Client: How does a binder cover a greasy patch bordered by acidic side chains, which are costly to bury without partners? That is the problem at this site on the Stage 0 sporulation protein A homolog from Eubacteriales.

The target is: MKKRDILIIDDDVDLASITKELLEDYKYFVEWASSAEKAYDMMLDTNYKLIVLDINLPGDSGFDFCRELRKTCTVPIIFVSSRTSETDRITGLDLGADDYLPKPYSLQELLSRIKANLRRAYGFLEGQSNYIFKDLMVDVASRRVTLKELEIPLALREFDLLKYMIEHKDTALSKEKILSEVWGSYSQVEPSTVAVHIRWLREKLEENPSKPERLKTVWGVGYIFDSK

My starting nanobody is: QVQLQESGGGLVQPGGSLRLSCAASGTDEVIEAMGWYRQAPGKERELVASIRKNGKARYAESVEGRFTISRDNVKNTLYLQMNSLKPEDTAMYYCRDYFRNSWGQGTQVTVSS

Co-folded model of the target and the binder:
């Protein structure tokens, strides 16, 4: 499964395309779909953290989409609509939407509602922007790592690998699972790339890379971040 | 709440140039994204060009290389410089504020010999 942050569902393709670009400036991974049917197809191979959904879609309405999705899924949904009646707003929320944003709206209004709904749905993880393990500190929001209060520069994939292992601390992870979660399911990267990046992290973060105390090998299984 | 007023349309010969303007009022904030659309008689309205407040622009294939979109963020004014005009560019041209979904009343551009 691919991972993305936001799916925009709106048949106004010009608005959807521009909204995607503007949200990407705020470091969200964004995709958009022009119909409910297209959105369903995309969700078969992609996990989204939040959906921005226009009520007025061709074919199935946004209300119908929300009703069907809620039978199996709890992903936060923000309805966006020019329908402003109290009845329409109540209907959307009764169907299980998490928020309602009337048109016209500003980008800042949309961002504020996205942030609020992500915080409400995932707030434990979002409110925990720093990880601290003895003298190692990892700041997820700024993508900075310090060891003994000295900044340690990491390449993008080194940071992503470290973050994933910390999020699954004290749990053995196979190379195949690490590869799919950090490099993606459609990556052309060999599983040996995981081992190379583990070695690079050990060189940067371990007192003795050949006797690691944090990033350990679990023979026959894979790797583990030992938080102790 | 945001009001858009286009100007600068007119009659021009093929190969000529026009510069359209769109003045925005009703907000002190810099508009995040704006665009030009056009609609010829009997046809659907189509995107011509769009521009973000940071200056990143996009163009329809039919006008790329001939039209230039720009904006003045201080005045909240959108521009379209149209060069090498063709008869198929004849249309009513509309200005749009994307997030507020505000449209102007349009300005007519006619390209004929």
């Amino acid at each position: 499964m691919k991972k993305r942050d936001i799916l925009i569902i709106d048949d106004d393709v010009d608005l959807a395309s521009i909204t995607k670009e503007l949200l990407e400036d705020y470091k969200y991974f964004v995709e958009w779909a022009s119909s409910a049917e297209k959105a369903y197809d995309m969700m078969l191979d992609t996990n989204y953290k939040l959906i921005v959904l226009d009520i007025n879609l061709p074919g199935d309405s946004g209300f119908d989409f929300c009703r069907e999705l809620r039978k199996t899924c709890t992903v936060p949904i923000i309805f966006v609509s020019s329908r402003t009646s109290e009845t329409d707003r109540i209907t959307g929320l009764d169907l299980g939407a998490d928020d309602y944003l009337p048109k016209p709206y500003s980008l800042q209004e949309l961002l504020s509602r996205i942030k609020a709904n992500l915080r409400r749905a995932y707030g434990f993880l979002e409110g925990q922007s720093n990880y601290i393990f003895k003298d190692l500190m990892v700041d997820v929001a700024s993508r900075r790592v310090t060891l003994k209060e000295l900044e340690i520069p990491l390449a993008l994939r080194e940071f992503d690998l470290l973050k994933y292992m910390i999020e699954h601390k004290d749990t053995a992870l196979s190379k195949e699972k690490i590869l799919s979660e950090v490099w993606g399911s459609y990556s052309q990267v060999e599983p040996s790339t995981v081992a190379v990046h583990i070695r690079w992290l050990r060189e940067k973060l371990e007192e003795n890379p050949s006797k690691p105390e944090r990033l350990k090998t679990v023979w026959g299984v894979g790797y583990i971040f030992d938080s102790k | 709440q945001v009001q858009l007023q286009e100007s600068g349309g007119g009659l021009v010969q093929p190969g000529g140039s026009l510069r359209l303007s769109c003045a925005a009022s009703g907000t002190d904030e810099v508009i995040e994204a704006m665009g030009w659309y056009r609609q010829a008689p009997g046809k659907e309205r189509e995107l011509v060009a769009s521009i973000r407040k940071n200056g990143k622009a996009r163009y329809a294939e039919s006008v790329e290389g001939r039209f230039t979109i720009s904006r003045d963020n201080v005045k909240n004014t959108l521009y379209l410089q149209m060069n090498s005009l063709k008869p198929e560019d004849t249309a009513m041209y509309y200005c749009r504020d994307y997030f507020r979904n505000s449209w102007g009343q349009g300005t007519q551009v006619t390209v004929s010999s």

Consultant: All structures and outcomes here are computed predictions, not measurements. Numbering runs sequentially along each chain, without an antibody scheme, and every mutation is in the binder.

Client: In CDR2, Arg52 forms salt bridges with target Glu21 and Asp25 and leans on Leu22. Is Arg52Thr better, worse or a tie?

Consultant: Better, by prediction, so it becomes the working design. Threonine keeps the Leu22 contact, while binder Asn54 gains a hydrogen bond to target Asp25 and binder Lys56 settles against Glu21. The shorter side chain may give its neighbours room.

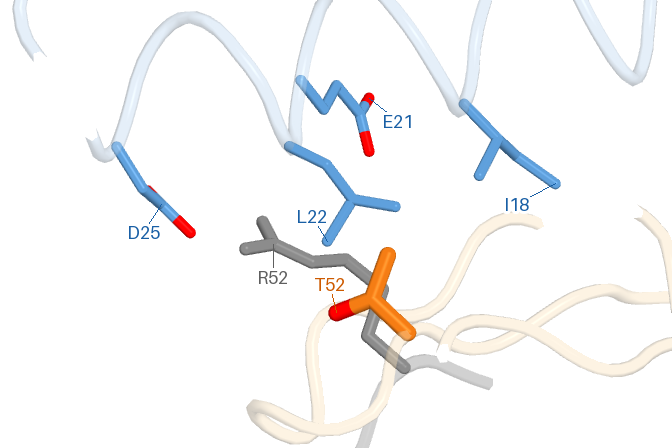
Arg52Thr, old side chain gray and new orange, with target Ile18, Glu21, Leu22 and Asp25 in blue. In every panel, a dashed line is a polar contact in that particular model; the text goes by what most predictions agree on, which may be fewer bonds.

Client: Tyr98 in CDR3 lies against target Asp14, Leu15 and Ile18. Does Tyr98Phe improve recognition?

Consultant: Yes, predicted recognition improves, and the mutation is kept. The ring meets the same residues, so the gain may come from no longer burying a hydroxyl that lacks a target partner.

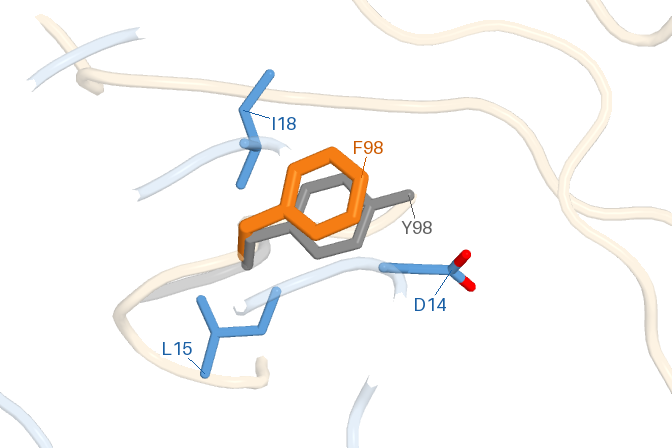
Tyr98Phe with target Asp14, Leu15 and Ile18.

Client: Lys56 in CDR2 rests on target Glu21. How would binding shift with Lys56Arg?

Consultant: It is not expected to shift, so lysine stays. Arginine adds salt bridges to target Glu21 and Asp25, but binder Thr52 loses contact with target Ile18, perhaps cancelling the benefit.

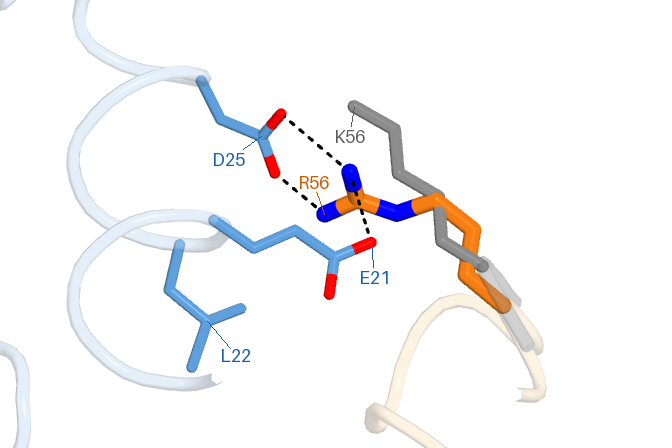
Lys56Arg with target Glu21, Leu22 and Asp25.

Client: Take Glu32Lys, Ala33Trp, Arg58Lys and Phe99Leu together. In CDR1, Glu32 touches target Leu107 and Ala33 target Ile18. CDR2's Arg58 pairs with target Glu21, and CDR3's Phe99 covers target Leu15, Thr19, Leu22, Tyr105 and Leu107. Does this mutant undermine the working design?

Consultant: Yes, severely in the prediction, and it is set aside. No reliable binding arrangement emerges. Tryptophan might crowd the target helix, but no single mutation can be blamed.

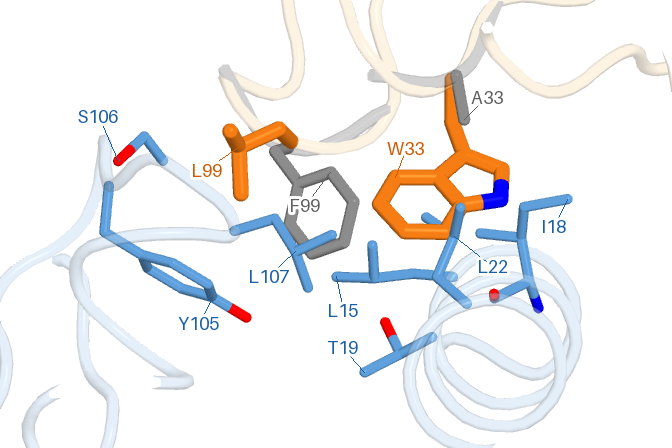
Phe99Leu and Ala33Trp overlaid on the earlier pose, near target Ile18, Leu22 and Tyr105.

Client: Judge Glu32Phe alone, replacing the glutamate against target Leu107. Does binding drop?

Consultant: Yes, predicted binding drops sharply, so glutamate stays. The mutant cannot be placed with confidence. Although a ring might seem suited to a leucine neighbour, its bulk or the lost charge may be disruptive.

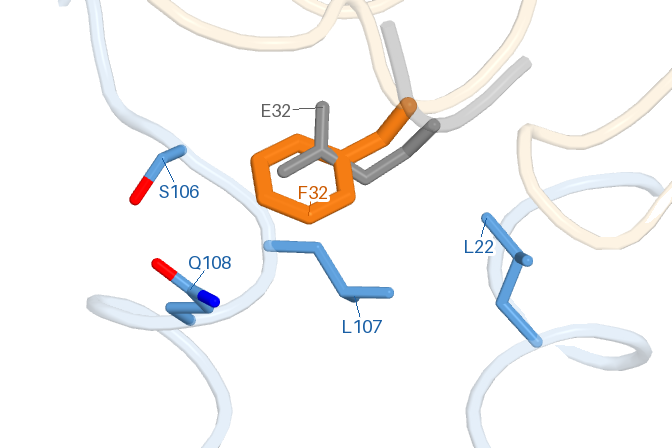
Glu32Phe with target Leu22, Ser106, Leu107 and Gln108.

Client: Phe99 fills the largely hydrophobic patch around target Leu15, Leu22 and Tyr105. How would you tag Phe99Tyr: better, worse or tie?

Consultant: A predicted tie, leaving phenylalanine in place. Tyrosine retains those contacts and hydrogen-bonds to target Thr19, but loses Leu107. The new bond may only repay the cost of stripping water from the hydroxyl.

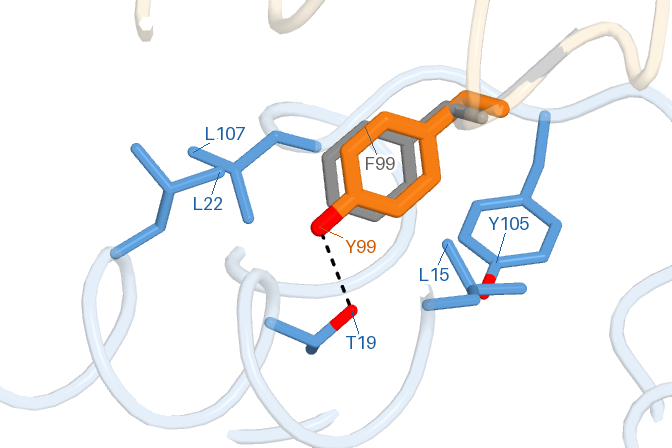
Phe99Tyr with target Leu15, Thr19, Leu22, Tyr105 and Leu107.

Client: Arg100 in CDR3 sits against Pro104 in a target loop. Does Arg100Ser confer better recognition?

Consultant: Yes, modelled recognition improves, and serine joins the working design. It only grazes the proline, so the contacts don't explain the gain. Possibly a long, charged side chain without a salt bridge is a burden here.

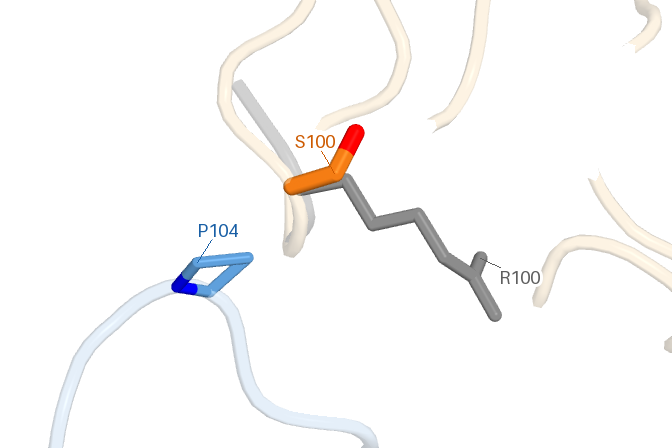
Arg100Ser with target Pro104.

Client: Asn54 in CDR2 now just brushes target Asp25. What would Asn54Ser do to binding?

Consultant: Predicted binding stays about level, and asparagine remains. Serine makes no lasting target contact, suggesting that the original touch contributes little.

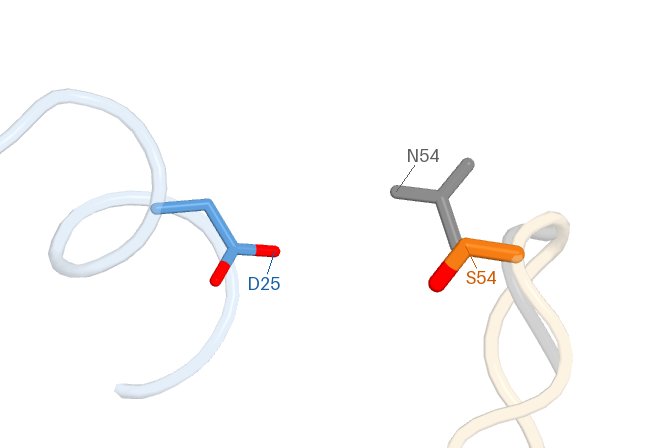
Asn54Ser with target Asp25.

Client: Arg96 in CDR3 forms a salt bridge with target Asp12. Does Arg96Phe undermine what the working design does well?

Consultant: Yes, the predicted loss is large, so arginine stays. No dependable pose is found. Phenylalanine cannot pair with the aspartate, which probably removes an anchor.

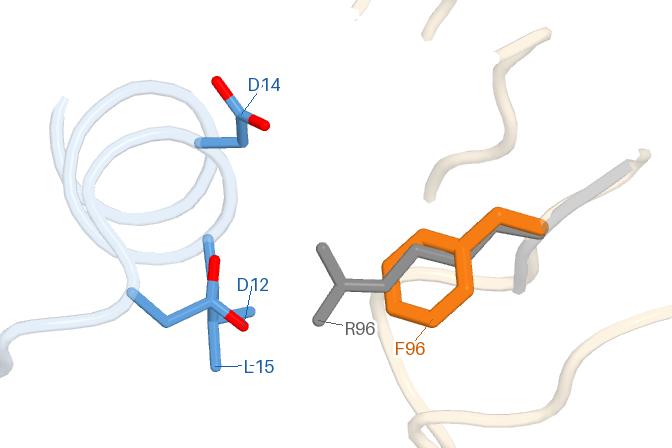
Arg96Phe overlaid on the earlier pose, near target Asp12, Asp14 and Leu15.

Client: Ser50 in CDR2 lightly touches target Ile18. Does binding fall with Ser50Gly?

Consultant: Yes, it is expected to fall, and serine is retained. Glycine has no steady contact with the target, and its flexibility may loosen the binder's strand.

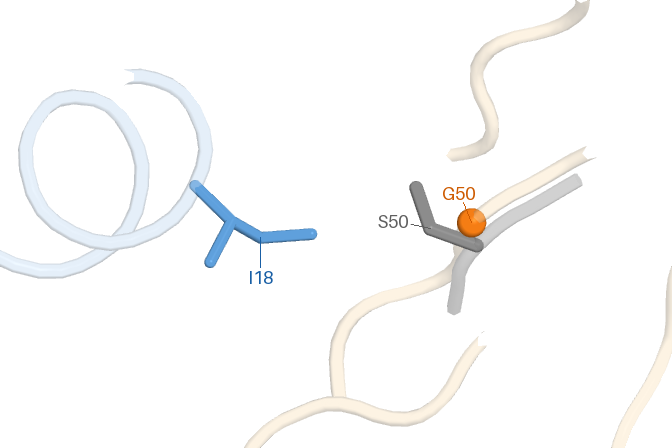
Ser50Gly with target Ile18.

Client: Consider Glu32Ile, Arg96His, Phe98Leu and Phe99Ser. The outgoing residues supply the contact with target Leu107, the bridge to Asp12 and both rings around Leu15. Better, worse or tie?

Consultant: Far worse, as computed, so none is adopted. The complex has no trustworthy geometry. Losing the rings and the salt bridge plausibly strips the interface, though the effects cannot be separated.

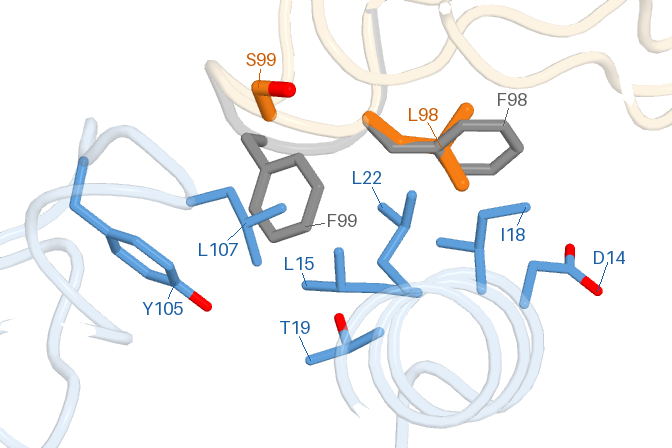
Phe99Ser and Phe98Leu overlaid on the earlier pose, near target Leu15, Ile18, Leu22 and Tyr105.

Client: Phe99 currently contacts target Leu15, Thr19, Leu22 and Tyr105. Does Phe99Ile improve recognition?

Consultant: No, predicted recognition worsens, and the ring stays. Isoleucine reaches target Leu22, Tyr105 and Ser106 but misses Leu15 and Thr19. Binder Glu32 picks up target Leu22, while binder Ala33 loses Ile18. Hydrophobicity without the ring's reach seems insufficient.

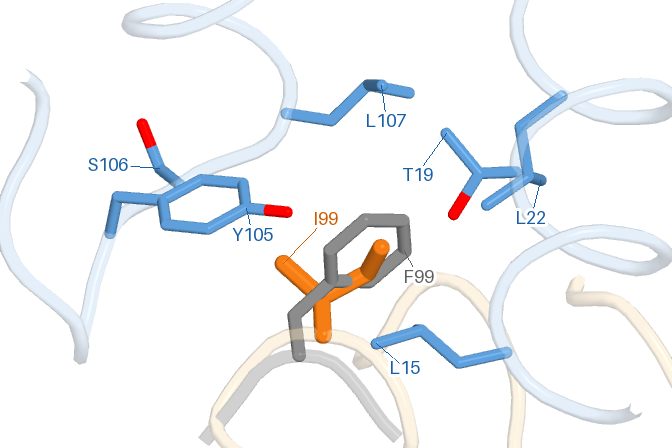
Phe99Ile with target Leu15, Thr19, Leu22, Tyr105 and Ser106.

Client: How would binding shift if Phe99Val replaced that same ring?

Consultant: It is predicted to weaken greatly, so the working design stands. Valine touches only target Tyr105 and Ser106. Binder Glu32 gains target Leu22 and binder Asn54 hydrogen-bonds to Asp25, but these apparently cannot compensate for an even emptier patch.

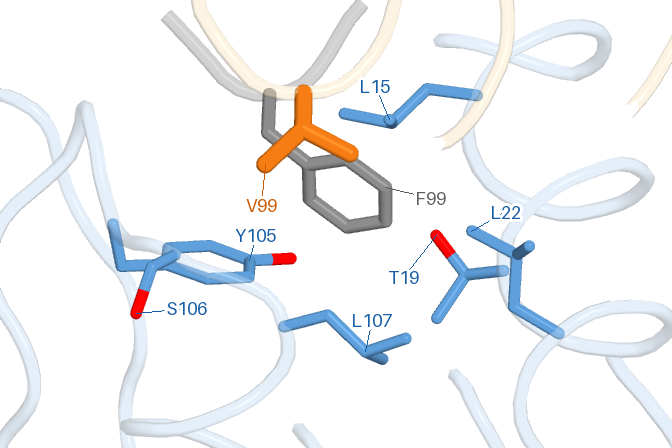
Phe99Val with target Leu15, Thr19, Leu22, Tyr105 and Ser106.

Client: Thr52 nestles against target Ile18 and Leu22. Does Thr52Met undermine the working design?

Consultant: No, it keeps pace in the prediction, though threonine stays. Methionine holds both contacts and adds target Glu21, while binder Ala33 loses Ile18. The extra length seems merely to redistribute the packing.

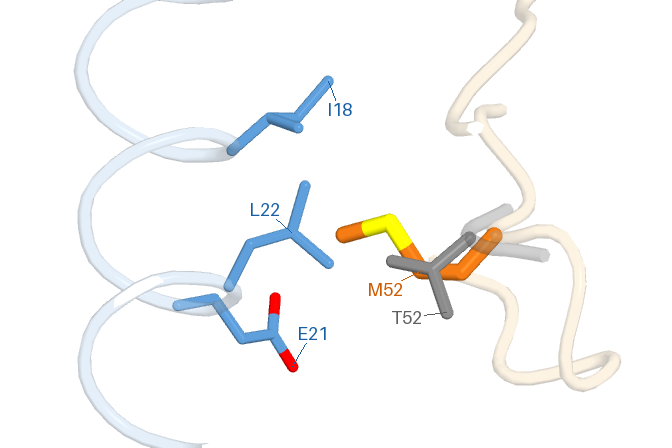
Thr52Met with target Ile18, Glu21 and Leu22.

Client: Judge Asp28Thr, Glu32Tyr, Lys56Arg and Phe99Glu together. Asp28 in CDR1 has no stable target contact, Glu32 meets target Leu107, Lys56 meets target Glu21 and now bridges to Asp25, and Phe99 covers the hydrophobic patch. Does binding drop?

Consultant: Yes, computed binding drops steeply, and the mutant is discarded. Its placement is uncertain. A carboxylate on a greasy patch bordered by acids is a likely liability, but the other mutations may contribute.

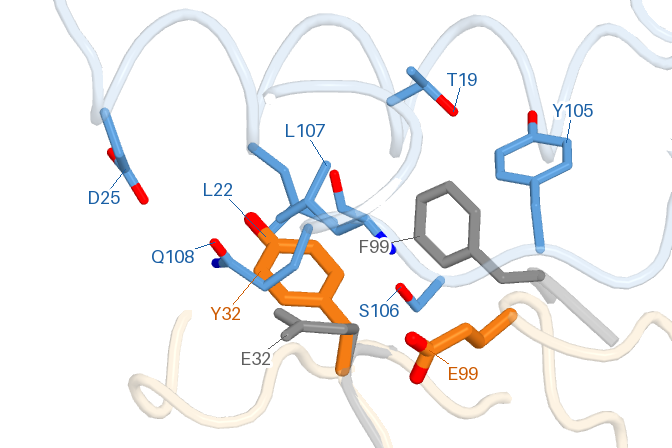
Phe99Glu and Glu32Tyr overlaid on the earlier pose, near target Leu22, Tyr105 and Leu107.

Client: Now take Met34Trp, Ser50Arg, Asn54Ser and Lys56Arg. Met34 in CDR1 has no regular target contact, Ser50 skims target Ile18, Asn54 skims target Asp25, and Lys56 engages target Glu21 and Asp25. Better, worse or tie?

Consultant: Better, by prediction, and all four are carried forward. Arg50 lies along target Ile18 and forms a salt bridge with Glu21, while Arg56 bridges to target Glu21 and Asp25. Trp34 and Ser54 make no persistent target contact. Arg50 looks well suited to this greasy and acidic boundary, and Asn54Ser and Lys56Arg each tie alone, but the gain can only be credited to the group.

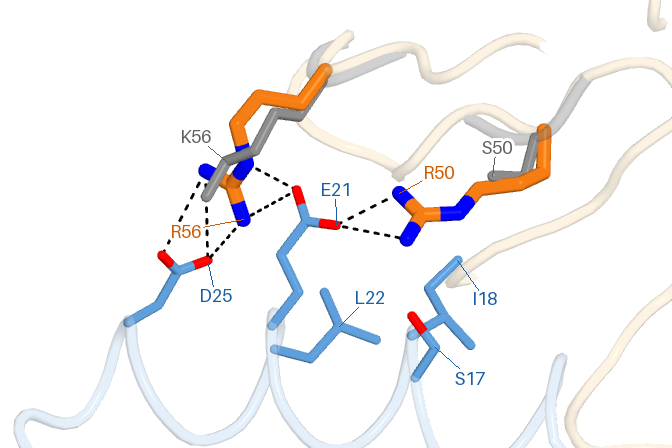
Lys56Arg and Ser50Arg with target Ser17, Ile18, Glu21, Leu22 and Asp25.

Client: Ala33 tucks against target Ile18. Does Ala33Tyr improve recognition?

Consultant: No, modelled recognition is far worse, so alanine stays. No convincing pose emerges. There is probably too little room for a ring, which also fits the earlier mutant containing Ala33Trp.

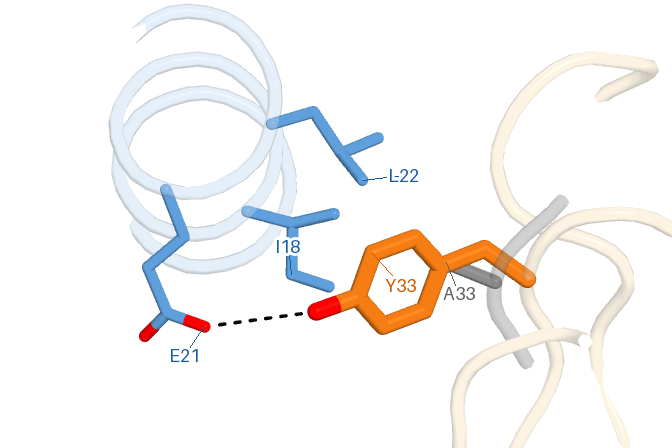
Ala33Tyr with target Ile18, Glu21 and Leu22.

Client: Which design is best overall?

Consultant: The one carrying Met34Trp, Ser50Arg, Arg52Thr, Asn54Ser, Lys56Arg, Tyr98Phe and Arg100Ser. It is predicted to bind far better than the start, with a confidently modelled interface.

Its sequence is: QVQLQESGGGLVQPGGSLRLSCAASGTDEVIEAWGWYRQAPGKERELVARITKSGRARYAESVEGRFTISRDNVKNTLYLQMNSLKPEDTAMYYCRDFFSNSWGQGTQVTVSS

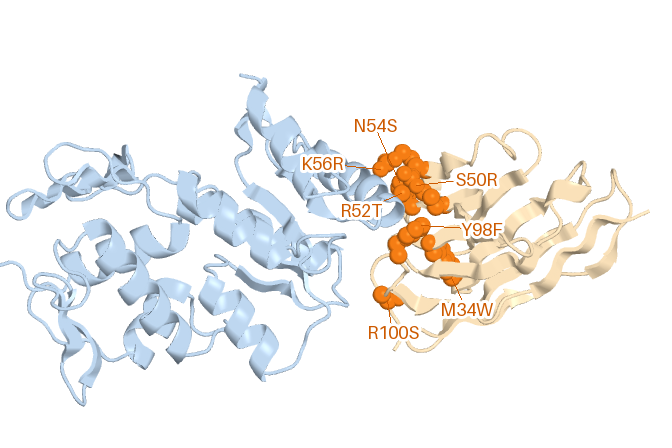
The final complex, target pale blue and binder pale orange, with side chains that differ from the start as orange spheres.

Client: What does this target want from a binder?

Consultant: The predictions favor an aromatic centre with positive charges around it. Binder Phe98 covers target Asp14, Leu15 and Ile18, and phenylalanine or tyrosine at binder position 99 spans target Leu15, Leu22 and Tyr105. At the edges, binder Arg96 pairs with target Asp12, and binder Arg50, Arg56 and Arg58 surround target Glu21, with Arg56 also reaching Asp25. The binder's framework Tyr37 and Leu47 meet target Asp14, though no mutant tests them.

Elsewhere in the binder, they favor glutamate at 32, a small alanine at 33, uncharged threonine or methionine at 52, and serine over arginine at 100. They disfavor rings at 32 or 33, glycine at 50, losing the arginine at 96, and shrinking the ring at 99 to a branched aliphatic side chain.